How can an antibody grip a largely helical surface where oily side chains lie among amides and charges of both signs? It must cover the hydrophobic groups without stranding the polar ones away from water. That is the problem posed by this site on a poly A polymerase head domain-containing protein from Elizabethkingia.

Target sequence: MEPKQDKLFQDLEIFDNPLLNEYCDHIYNSLADNFGNTSGIILGGSVARVLDGLTGYEPKDVDFIIKDQYVYRFFQANVRILFPEFSIVEDNMRIIIFTGIVAIELWKGGTIYATQEKLYKNKLSYIV

Starting antibody Fv: VH: QVQLQESGPGLVAPSQSLSITCTVSGFSLTSYSVNWVRQPPGKGLEWLGMIRRRGTTAYNSALKSRLSISKDNSKSQVFLKMNSLHTDDTARYYCARNYLFFALYWGQGTTLTVSS VL: DIVLTQSPASLSASVGETVTITCRASGNINEVLAWYQQKQGKSPQLLVYYADDLADGVPSRFSGSGSGTQYSLKINSLQPEDFGSYYCQHINILTATFGGGTKLEIK

Binder residues are marked HC (heavy chain) or LC (light chain), unmarked residues are the target's, and numbering is sequential along each chain. Every structure here is predicted, and every binding outcome is inferred from those predictions rather than measured.

## Candidate 1: LC Y50F and LC I93T

LC Y50, in CDR-L2, rests against Y70 and R73. LC I93, in CDR-L3, nestles among F74, N78, I81 and L82. Their backbones hydrogen-bond to R73 and N78, respectively. How does this candidate fare against the starting design?

Far worse, by prediction, with no reliable bound arrangement. Threonine may be too small and polar for that oily patch, though the lost tyrosine hydroxyl could also matter.

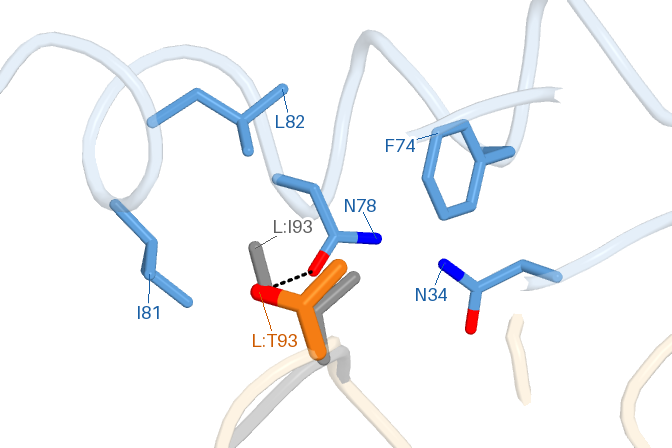
LC I93T, with the old side chain gray, the new one orange, and target F74, N78, I81 and L82 blue. Each close-up shows one of several predicted models, with close polar atoms joined by dashes; some don't hold up in repeat predictions, and the text doesn't count them.

## Candidate 2: HC S31N and LC I93Q

HC S31, in CDR-H1, only grazes G36, while LC I93 covers the patch around F74. Is this candidate a stronger or weaker binder than the current lead?

It is predicted to be much weaker, and its placement is uncertain. A polar replacement for isoleucine is again the likelier cause.

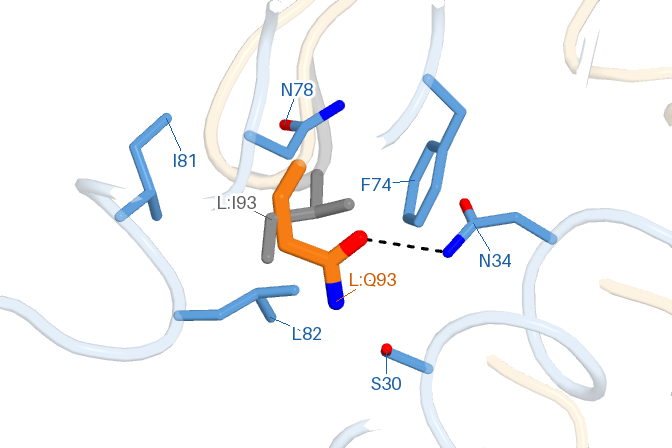
LC I93Q beside target F74, N78, I81 and L82.

## Candidate 3: LC N30H and LC N92F

LC N30, in CDR-L1, touches Q76 and hydrogen-bonds to its backbone. LC N92, in CDR-L3, leans on I81. Do these mutations reduce binding?

Yes, predicted binding falls sharply, and no convincing complex forms. Either new ring could be responsible.

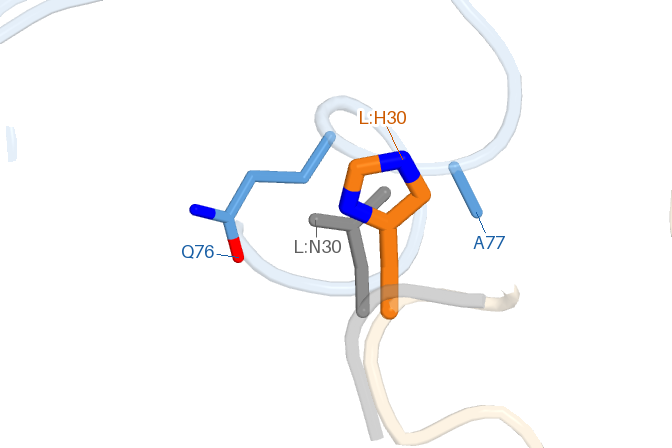
LC N30H beside target Q76 and A77.

## Candidate 4: LC N30Y and LC T95Q

LC N30 holds Q76, whereas LC T95, in CDR-L3, has no lasting target contact. Would you estimate that this pair strengthens, weakens or preserves binding?

It greatly strengthens modelled binding and becomes the current lead. The tyrosine lies across Q76 and A77, and its broad ring may more than repay the lost hydrogen bond, though neither mutation is tested alone. Elsewhere, HC R52 gains a hydrogen bond to N34, HC R53 shifts its packing from A32 to G36, and HC R54 stops packing against N29.

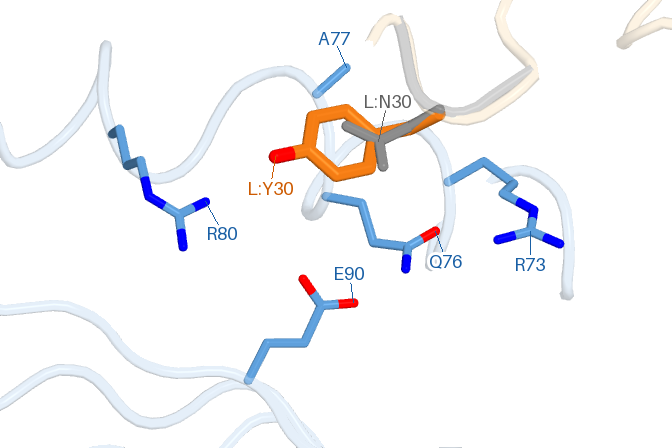
LC N30Y beside target R73, Q76, A77, R80 and E90.

## Candidate 5: LC Y30D and LC I93N

LC Y30 spans Q76 and A77, and LC I93 sits in the oily patch. Should this candidate bind worse than the current lead?

Yes, it is expected to bind far worse, with no dependable placement. Both mutations trade packing surface for small polar groups, probably at a cost.

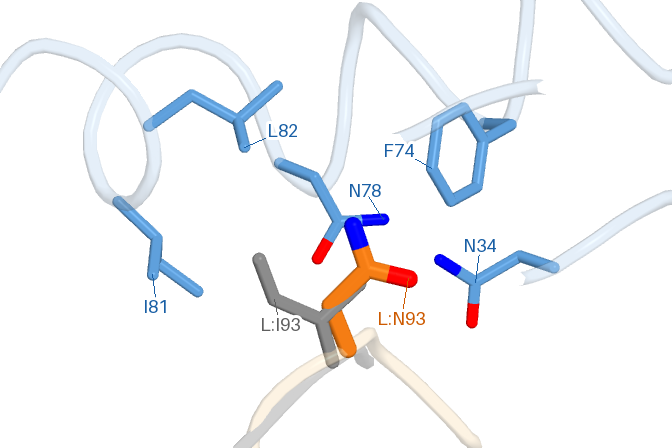
LC I93N laid onto the earlier design's pose, beside target F74, N78, I81 and L82.

## Candidate 6: LC N92F

Only LC N92, which touches I81, changes here. Does phenylalanine leave the target more firmly bound?

No, far less firmly in the prediction, which settles on no clear complex. The ring is probably too bulky despite its hydrophobic neighbour, and this alone could explain candidate 3.

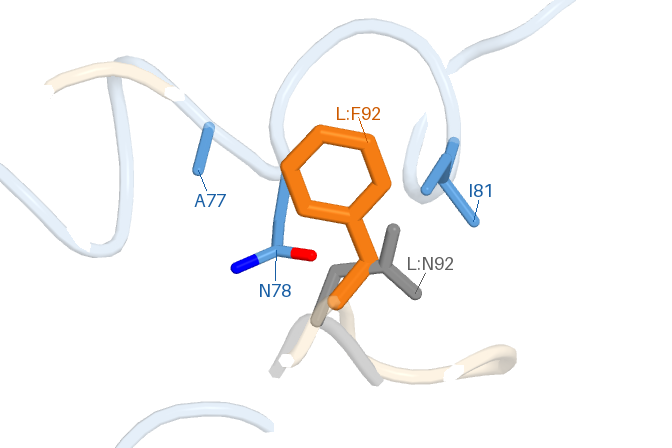
LC N92F beside target A77, N78 and I81.

## Candidate 7: HC T56D and LC N92T

HC T56, in CDR-H2, touches P3, and LC N92 meets I81. How does this pair compare with the current lead?

It is predicted to fare better, and both mutations are carried forward. LC T92 keeps the I81 contact, perhaps helped by its compact shape, while HC D56 sits near the like-charged D33. HC R53 gains packing with A32 and a salt bridge to D33. HC R54 regains packing with N29 but loses its hydrogen bond there and its salt bridge to D6. Neither mutation can claim sole credit.

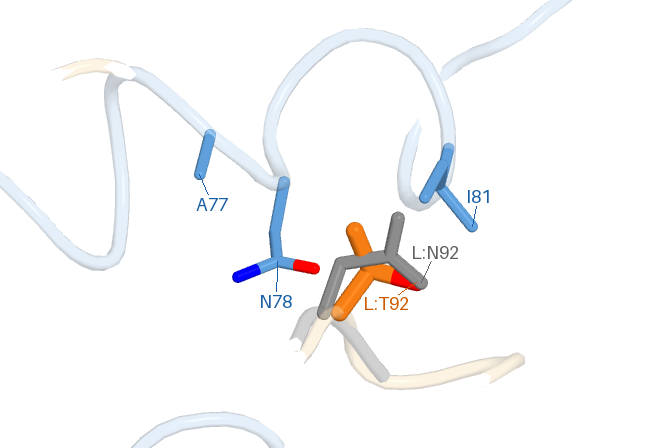
LC N92T beside target A77, N78 and I81.

## Candidate 8: LC I91K

LC I91, in CDR-L3, makes no sustained target contact. Does lysine make a stronger or weaker binder?

Neither: predicted binding is about on par, and the current lead stays. The lysine does not engage the target either, which probably explains the tolerance.

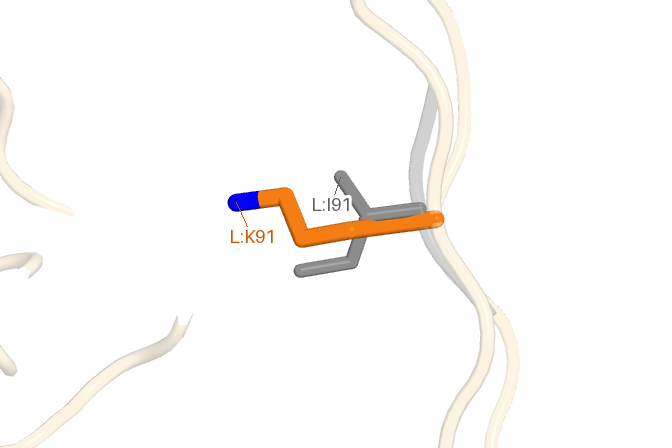
LC I91K, with no target residue near enough to draw.

## Candidate 9: HC T30D and LC Y30R

HC T30, in CDR-H1, has no regular target partner, while LC Y30 covers Q76 and A77. Does this pair reduce binding?

Yes, computed binding drops steeply. HC D30 stays unengaged. LC R30 keeps Q76 and forms a salt bridge with E90, but loses A77 and approaches the positive R80. The salt bridge from LC E31 to R73 also disappears, so the costs seem to outweigh the new charge pair.

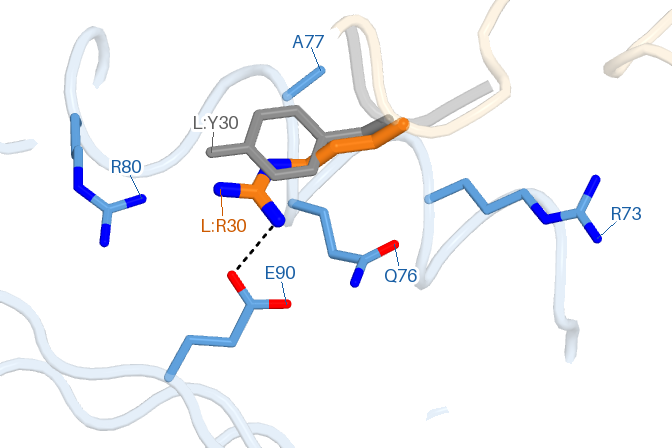
LC Y30R beside target R73, Q76, A77, R80 and E90.

## Candidate 10: HC D56N

HC D56 lies close to another negative charge, D33. What is your best guess: does neutralizing it strengthen, weaken or preserve binding?

It roughly preserves predicted binding, so the current lead keeps aspartate. Asparagine hydrogen-bonds to D33 without evident benefit, suggesting that the repulsion costs little.

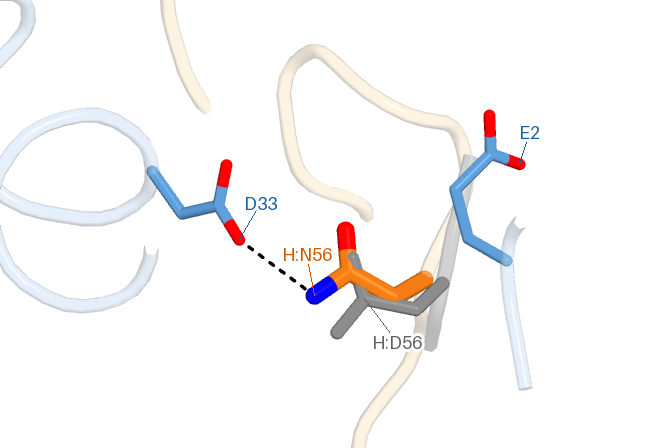
HC D56N beside target E2 and D33.

## Candidate 11: LC Y30G and LC L94F

LC Y30 rests on Q76 and A77, and LC L94, in CDR-L3, on I81. Should we expect worse binding than the current lead offers?

Yes, much worse by prediction, with no trustworthy bound arrangement. Glycine removes the ring's packing and phenylalanine may crowd I81, but their effects cannot be separated.

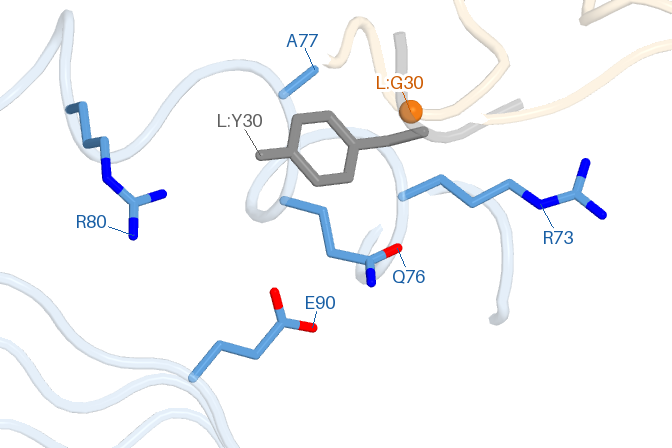
LC Y30G beside target R73, Q76, A77, R80 and E90.

## Candidate 12: HC T30V and LC T92V

HC T30 lacks a stable contact, and LC T92 touches I81. Do two valines hold the target more firmly?

No, the modelled hold is far weaker. HC V30 reaches E2 and LC V92 retains I81, but LC I93 loses its own contact with I81. Swapping threonine's hydroxyl for a methyl may disturb CDR-L3.

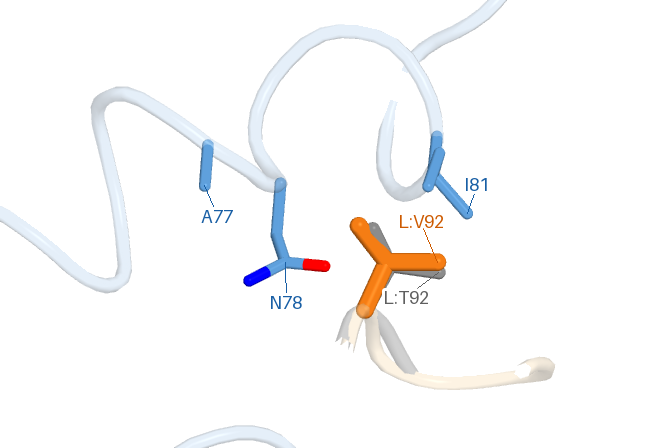
LC T92V beside target A77, N78 and I81.

## Candidate 13: LC T92Y and LC I93N

Both old residues touch I81, and LC I93 also reaches F74, N78 and L82. How does replacing them together fare?

Far worse, by prediction, and the binder shifts position. LC Y92 meets A77. LC N93 touches I81 and bonds through its backbone to A77 and N78, while the LC L94 backbone also bonds to N78. These hydrogen bonds apparently cannot replace the lost packing against F74 and L82.

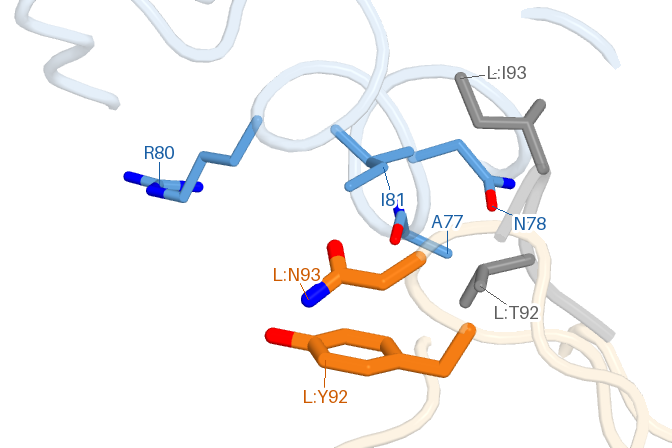
LC I93N and LC T92Y beside target A77, N78, R80 and I81, with the old binder laid onto the new pose.

## Candidate 14: HC F102L

HC F102, in CDR-H3, has no persistent target contact. Is the leucine version stronger or weaker?

It is predicted to be stronger and becomes the current lead. Leucine has no persistent contact either, but HC R54 regains its salt bridge to D6, while HC R52 stops packing against D33. The effect is presumably indirect, and the contacts do not reveal how it arises.

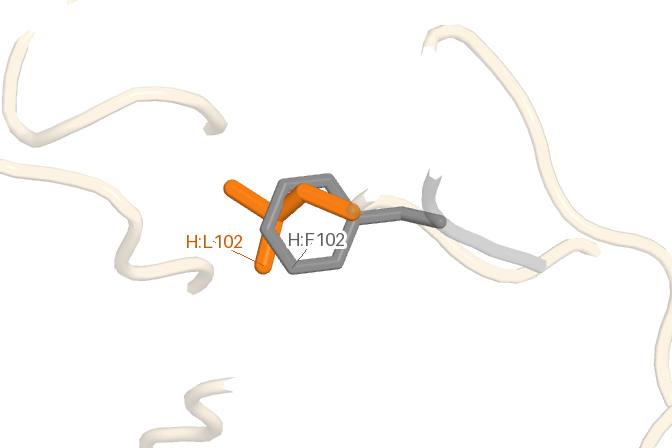
HC F102L, with no target residue near enough to draw.

## Candidate 15: HC L100H and LC T92V

HC L100, in CDR-H3, presses against F35 and Y70, and LC T92 against I81. Do these mutations reduce binding?

Yes, predicted binding falls greatly. Histidine only brushes the two aromatic rings. LC V92 touches N78 and I81, but LC I93 and LC L94 both lose I81. The echo of candidate 12 casts suspicion on valine, though histidine may share the blame.

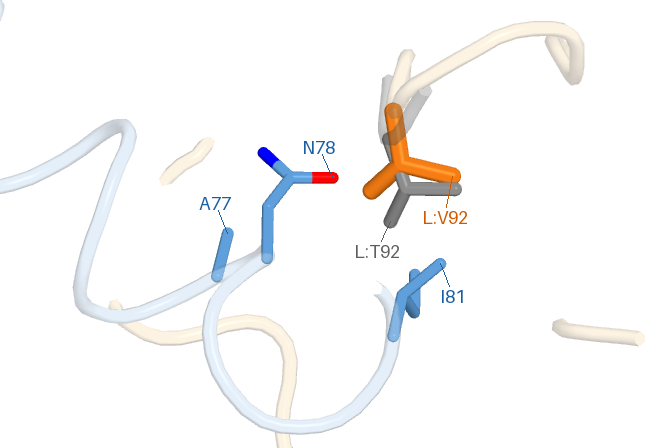
LC T92V beside target A77, N78 and I81.

## What the target wants

Candidate 14 is the best overall, predicted to bind far better than the start. It carries HC T56D, HC F102L, LC N30Y, LC N92T and LC T95Q.

Final design: VH: QVQLQESGPGLVAPSQSLSITCTVSGFSLTSYSVNWVRQPPGKGLEWLGMIRRRGDTAYNSALKSRLSISKDNSKSQVFLKMNSLHTDDTARYYCARNYLFLALYWGQGTTLTVSS VL: DIVLTQSPASLSASVGETVTITCRASGNIYEVLAWYQQKQGKSPQLLVYYADDLADGVPSRFSGSGSGTQYSLKINSLQPEDFGSYYCQHITILQATFGGGTKLEIK

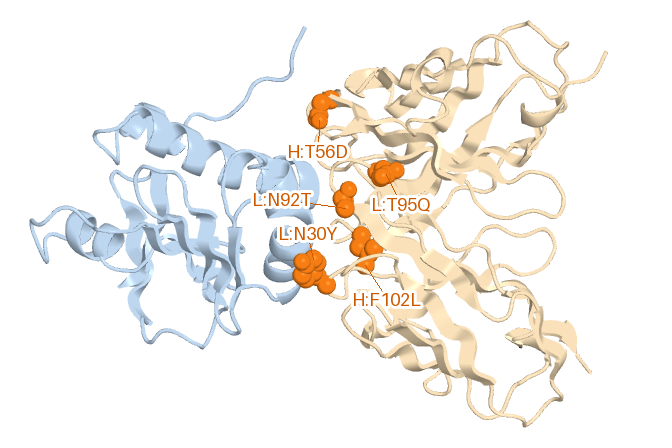
The final complex, with the target pale blue, the binder pale orange and the mutated side chains as orange spheres.

The predictions favor a hydrophobic centre, with LC I93 against F74, I81 and L82, LC L94 on I81, and HC L100 and HC F101 covering F35, Y70 and F74. Beside it, they favor tyrosine at LC 30 across Q76 and A77, and a small polar residue such as threonine at LC 92. Leucine is preferred to phenylalanine at HC 102, whereas LC 91 tolerates lysine and HC 56 accepts aspartate or asparagine.

Around this centre, the final model pairs HC R54 with D6 and D33, and LC E31 with R73, while LC Y49 and LC Y50 rest on Y70. None of these is tested in isolation.

The predictions argue most directly against a bulky ring at LC 92. On the evidence of paired mutations, they also discourage valine there, polar residues at LC 93, histidine at HC 100 and giving up the tyrosine at LC 30.